Substitutions in a minibinder against Plasmodium berghei P36

The target is the 6-Cys domain of sporozoite surface protein P36: YMCICLYIYTPVFMASLKEIEVGNYFICNLKDYPTGNCSVNHDYNKTIKLLCPIIHNKNNSDKTYDPSYCFKYDGIKDEFIINNKQNYIHNTLPGVILKSHIENDTYNLSIYPPFVVKEDITIVCICDSEKGNEGITPYLKINIKKA

The starting binder is a 94-residue helical miniprotein: NSENFEVKEDIIESFFKKFNVDKSIQEILRNFIQEIKEATKSEERFLKLIRFAAQVLSEAEPDELKQFGLNAEQIKKVAKYKKKYIDFFLELAQ

The site combines target strands, carrying Tyr25, Ile97, Lys99 and Tyr112, with loops carrying His42 to Lys46, Phe115 and Val116. Binder helix 3 runs across it, flanked by helices 2 and 4. All structures and binding outcomes here are computed, not measured. Each variant is made from, and compared with, the best design so far, called the working design.

1. Predicted binding after I28Y is stronger. Neither isoleucine nor tyrosine at this helix 2 position keeps a steady hold on the target, so the contacts don't explain the gain. Tyr28 joins the working design.

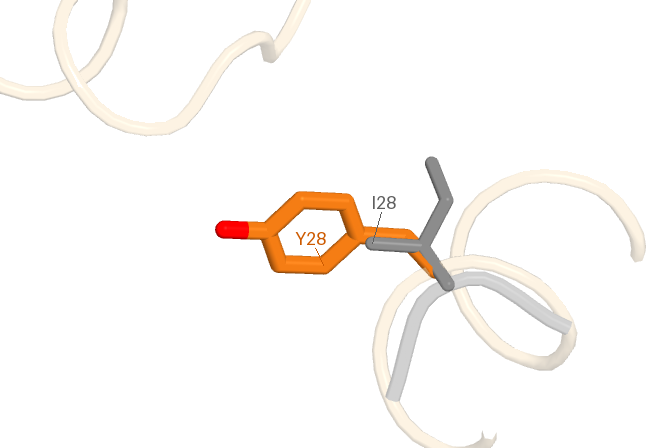
I28Y, with the old side chain gray and the new one orange; target residues, blue in close-ups, are too distant to appear here. The close-ups each come from a single predicted structure, whose polar contacts are dashed; the discussion ignores those that don't recur across predictions.

2. With L49K, modelled binding comes out about equal to the working design. On helix 3, Leu49 rests against target Tyr44, whereas lysine hydrogen-bonds to target Asn45 and the Phe115 backbone. Neighbouring binder Lys48 loses its salt bridge to target Asp43, so gains and losses may cancel. Leucine stays.

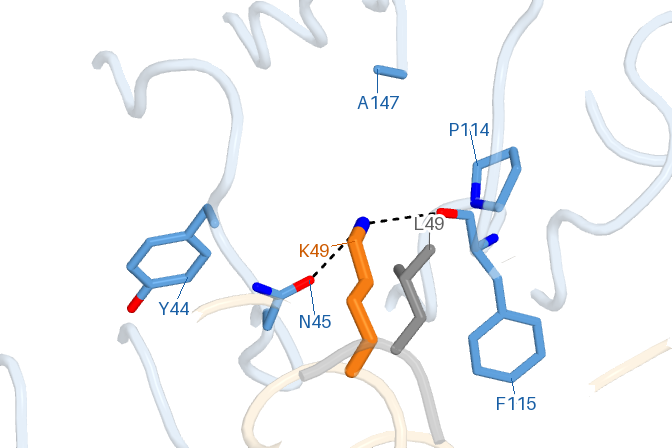
L49K beside target Tyr44, Asn45, Phe115 and Ala147.

3. With K18E, L47N, L49K and A60L applied, binding is predicted to be greatly enhanced. Binder positions 18 and 47 stay off the interface. Lys49 lies against target Tyr44 and Phe115 and hydrogen-bonds to the backbones of Phe115 and Ala147. Leu60, in a binder loop, reaches target Ile97, Lys99 and Tyr112, where alanine had no steady contact. That added burial plausibly helps, but no substitution can be credited alone. All four carry forward.

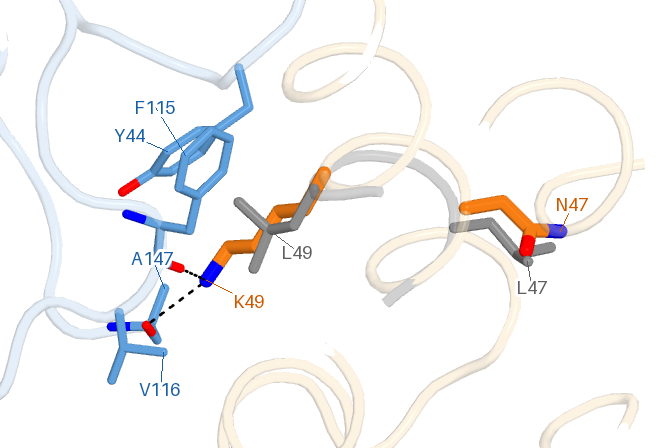
L49K and L47N, with target Tyr44, Phe115, Val116 and Ala147.

4. The F52R variant is judged far worse in predicted binding. Phe52, on helix 3, nestles among target His42, Tyr44, Thr47 and Phe115. Arginine keeps Phe115 but leaves His42 and Tyr44, hydrogen-bonding to Thr47 and the Lys46 backbone. Those bonds probably cannot repay putting a charge where an aromatic ring sat. Phe52 stays.

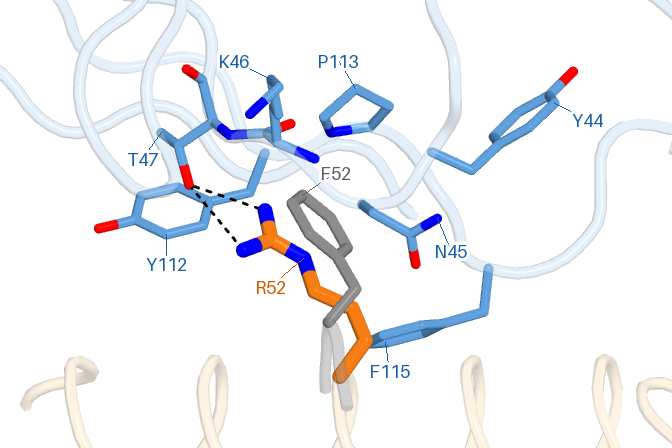
F52R among target Tyr44, Asn45, Lys46, Thr47 and Phe115.

5. Computed binding after F52K, E59Q, E64N and Q67I is far weaker, and the binder shifts on the target. Lys52 loses the ring's contacts with target His42 and Thr47, while Gln59 gives up glutamate's hydrogen bonds to target Tyr25, Thr47 and Tyr112. On helix 4, Asn64 trades a salt bridge to target Lys99 for a hydrogen bond, and Ile67 meets target Ile97 and Pro114. The blame cannot be divided here, and none is kept.

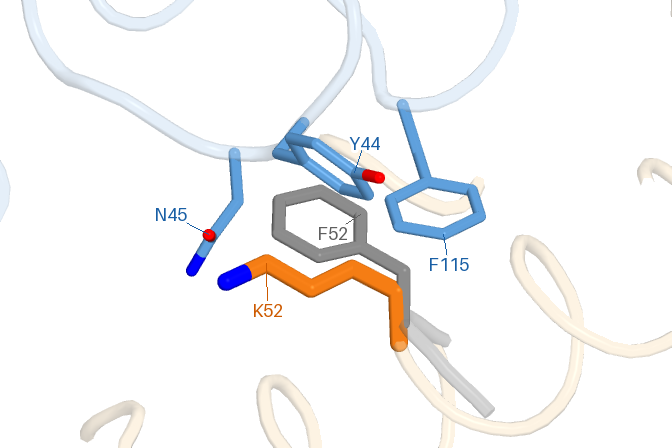
F52K near target Tyr44, Asn45 and Phe115, with the old binder laid onto the new pose.

6. With E59A, predicted binding comes out far weaker than for the working design. This helix 3 position keeps its backbone hydrogen bond to target Lys99 and still touches Tyr112, but the side-chain bonds to target Tyr25, Thr47 and Tyr112 vanish. A carboxylate is a good acceptor for such clustered hydroxyls, which likely explains the cost. Glu59 stays.

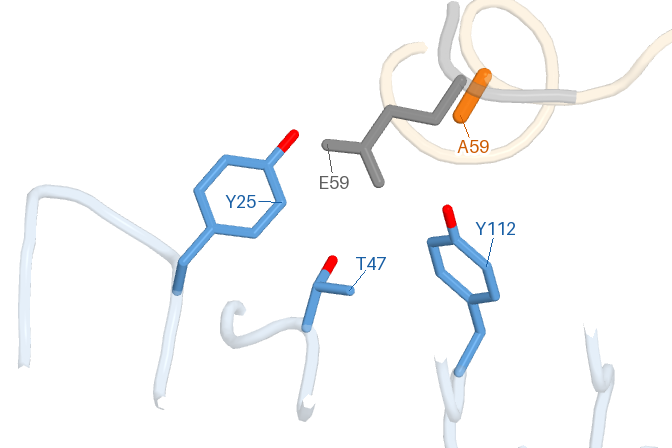
E59A facing target Tyr25, Thr47 and Tyr112.

7. With F52W applied, binding is expected to be maintained. Tryptophan keeps phenylalanine's partners and extends to target Asn45, Lys46 and Tyr112, but binder Glu59 loses its hydrogen bond to target Tyr25. The pocket seems to accept a larger ring without rewarding it, so Phe52 remains.

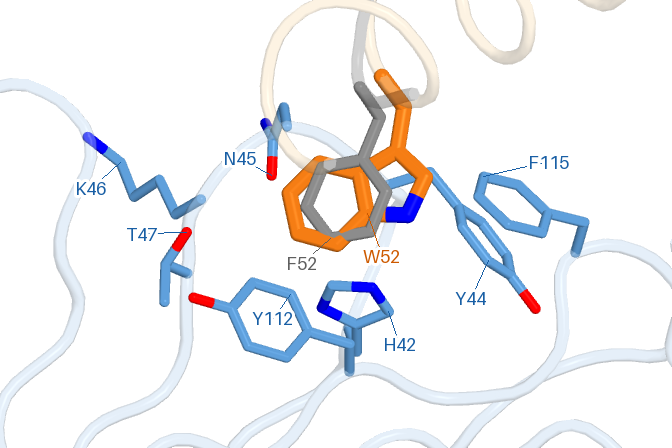
F52W among target His42, Tyr44, Thr47, Tyr112 and Phe115.

8. The variant with K49I, Q55L, E59M and L60Y is judged far worse in modelled binding. It cannot be placed reliably on the target, so its contacts are unknown. It removes the polar groups of binder Lys49, Glu59 and Gln55, the last of which bonded to the backbone of target Asn24. Losing Glu59 could be enough, given variant 6, but the others may contribute. None is kept.

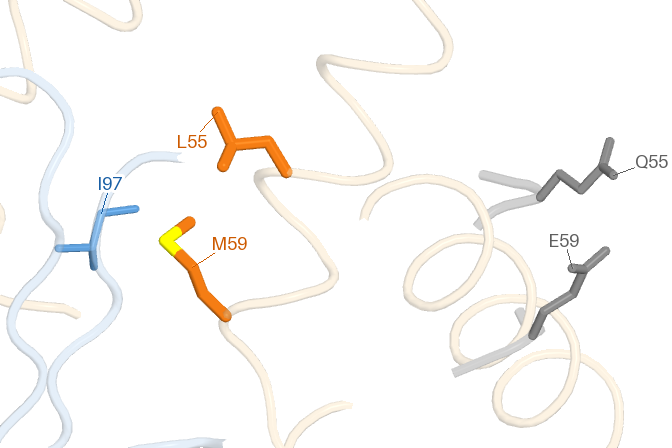
E59M and Q55L with target Ile97, the old binder laid onto the new pose.

9. Predicted binding after F32L, N47K, F52Y and I75Q is far weaker. Binder position 32 still touches target Phe115, and positions 47 and 75 remain without lasting contacts. Tyr52 keeps target His42, Tyr44 and Phe115, loses Thr47 and hydrogen-bonds to the Pro113 backbone. Its hydroxyl may fit poorly, or Gln75 may unsettle binder helix 5, but the contacts don't settle it. The set is dropped.

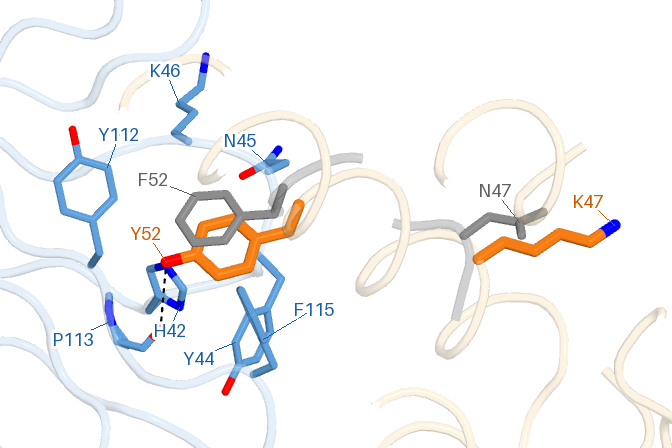
F52Y and N47K, with target His42, Tyr44, Pro113 and Phe115.

10. With R45L, computed binding comes out slightly stronger. Arginine at this helix 3 position has no steady partner, whereas leucine leans on target Tyr44. Binder Lys49 also settles against target Ala147, though Lys48 loses its salt bridge to target Asp43. Nonpolar cover for the tyrosine ring plausibly supplies the small gain. Leu45 carries forward.

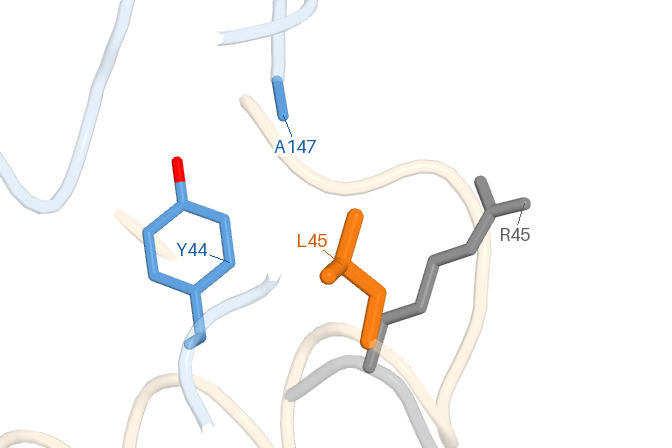
R45L beside target Tyr44 and Ala147.

11. With K49M applied, binding is predicted to be reduced. Methionine still lies along target Tyr44 and Phe115 but cannot reproduce lysine's hydrogen bonds to the Phe115 and Ala147 backbones. The amino group appears useful in this setting; in variant 2, where lysine only matched leucine, the Ala147 bond was absent. Lys49 stays.

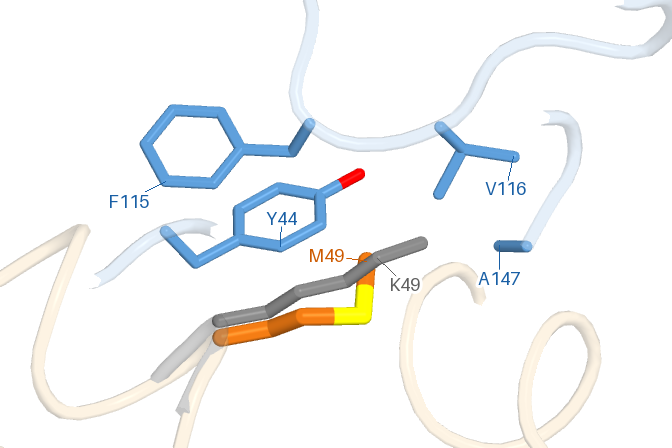
K49M beside target Tyr44, Phe115, Val116 and Ala147.

12. The A53L variant is judged equivalent in predicted binding. Either side chain on helix 3 touches target Phe115. With leucine, binder Phe68 loses that ring while Lys48 regains its salt bridge to target Asp43, so the extra bulk seems only to redistribute contacts. Ala53 remains.

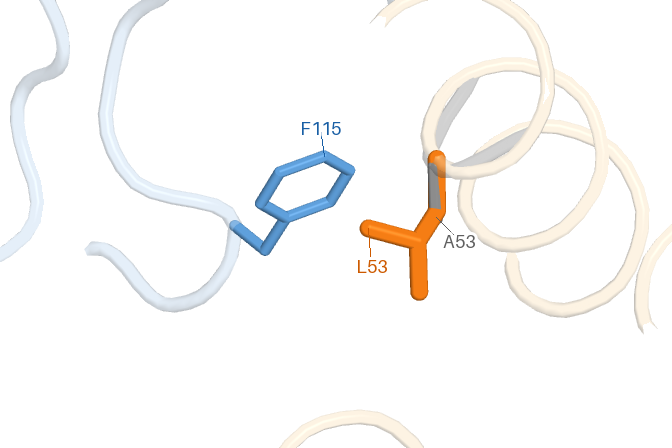
A53L next to target Phe115.

13. Modelled binding after E3S, N4D, A39S and L45A is weaker. Binder positions 3 and 4 lie off the interface, and Ser39 on helix 2 keeps alanine's contact with target Val116. Ala45 loses target Tyr44 and only grazes Ala147, to which binder Lys49 no longer hydrogen-bonds. Binder Lys41 also comes near target Lys146, a like charge. Any of these could contribute, and the set is dropped.

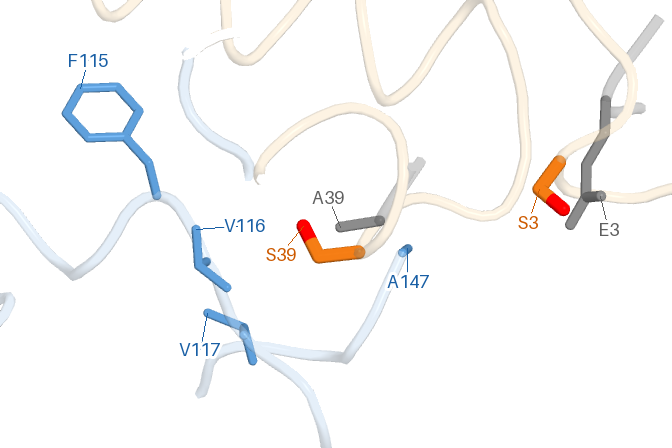
A39S and E3S, with target Phe115, Val116, Val117 and Ala147.

14. With Q67V, predicted binding comes out about equal to the working design. Valine on helix 4 preserves the contact with target Ile97 but gives up glutamine's hydrogen bond to the Leu98 backbone, suggesting that this bond adds little overall. Gln67 remains.

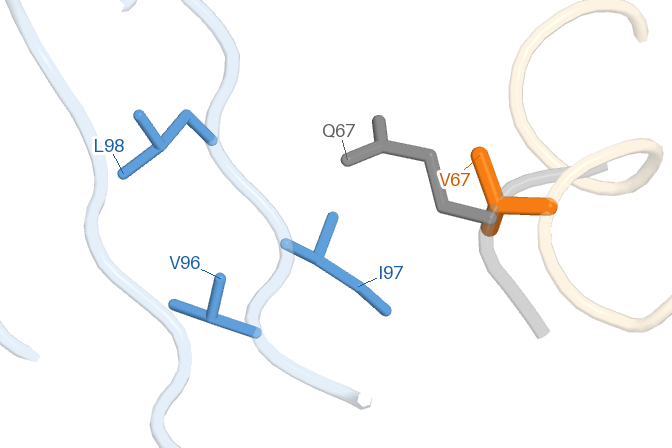
Q67V beside target Val96, Ile97 and Leu98.

15. With F32L applied, binding is expected to be maintained. Both residues reach target Phe115 from helix 2, so an aliphatic side chain seems sufficient. This also makes F32L an unlikely sole cause of the drop in variant 9. Phe32 stays.

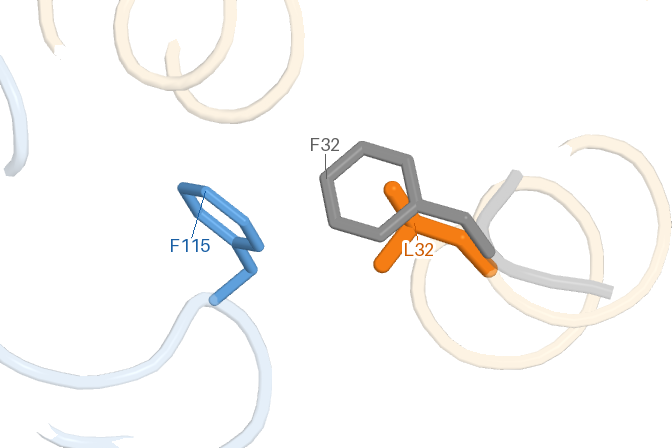
F32L next to target Phe115.

16. The variant with K48I, V56I, E64Y and F68L is judged worse in computed binding. Ile48 rests on target Tyr44, which lysine only brushed. Ile56 adds target Ile97, and Leu68 keeps Ile97 and Phe115 as partners. Tyr64 lies against target Ile97 and Lys99 but forfeits glutamate's salt bridge to Lys99. That loss may outweigh the new nonpolar contacts, though no variant isolates it. None is kept.

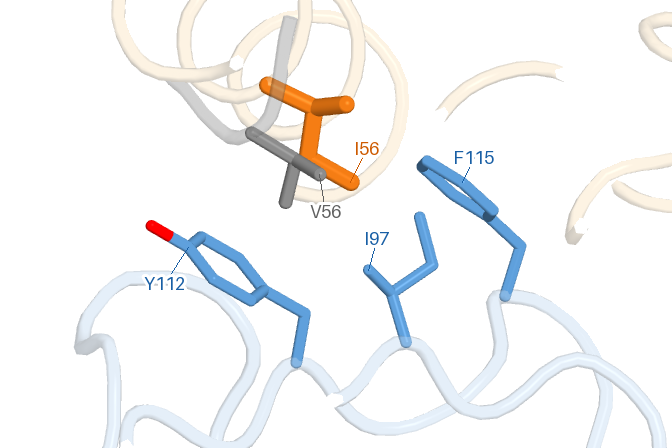
V56I in the combined variant, with target Ile97, Tyr112 and Phe115.

17. Predicted binding after V56I alone is about the same. Like valine, isoleucine on helix 3 sits against target Tyr112 and Phe115. The extra carbon seems tolerated, which points to the other substitutions, or the combination, in variant 16. Val56 remains.

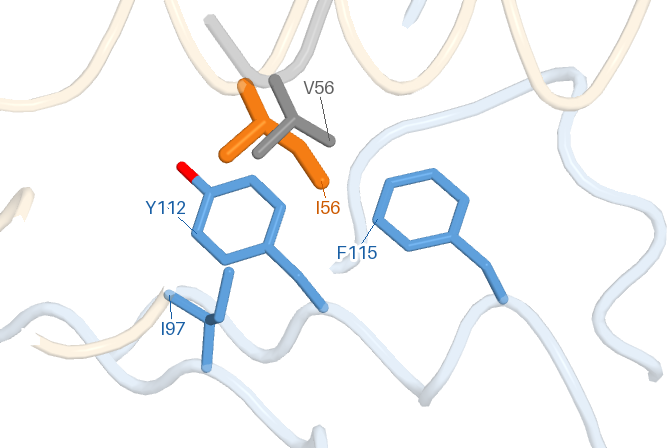
V56I alone, with target Ile97, Tyr112 and Phe115.

The best design overall is variant 10, which carries K18E, I28Y, R45L, L47N, L49K and A60L and is predicted to bind far better than the start: NSENFEVKEDIIESFFKEFNVDKSIQEYLRNFIQEIKEATKSEELFNKKIRFAAQVLSELEPDELKQFGLNAEQIKKVAKYKKKYIDFFLELAQ

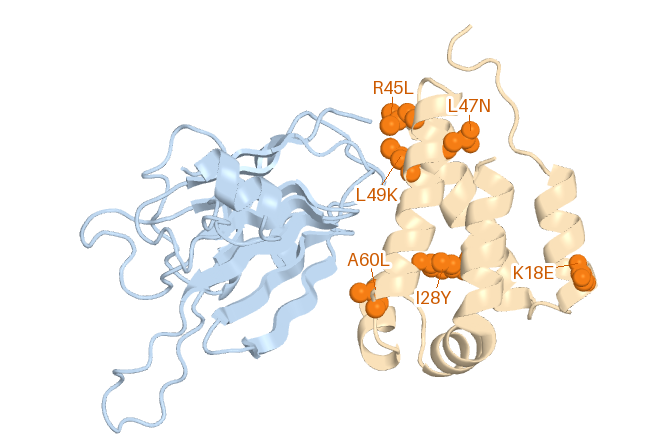
The final complex, with the target pale blue, the binder pale orange and side chains that differ from the start as orange spheres.

For this target, the predictions favor a helix 3 anchored by Phe52 and Glu59. Position 52 suits phenylalanine or tryptophan among target His42, Tyr44 and Phe115, while position 59 suits a carboxylate facing the hydroxyls of target Tyr25, Thr47 and Tyr112. Binder Lys49 is favored where it can bond to the backbones of both target Phe115 and Ala147.

Around those anchors, the predictions favor nonpolar cover. Binder Leu45 on target Tyr44 helps slightly, and Leu60 on target Ile97 and Tyr112 belongs to the group with the largest gain. Binder Tyr28 helps for reasons the contacts don't show. Positions 32, 53, 56 and 67 accept the aliphatic replacements tried singly, without benefit.

The predictions argue against arginine at binder position 52, alanine at 59 and methionine at 49. Lysine or tyrosine at 52 and replacements of Glu64 also deserve caution, although they appear only in combinations. Above all, they favor keeping the polar bonds of Glu59 intact whenever nonpolar surface is added.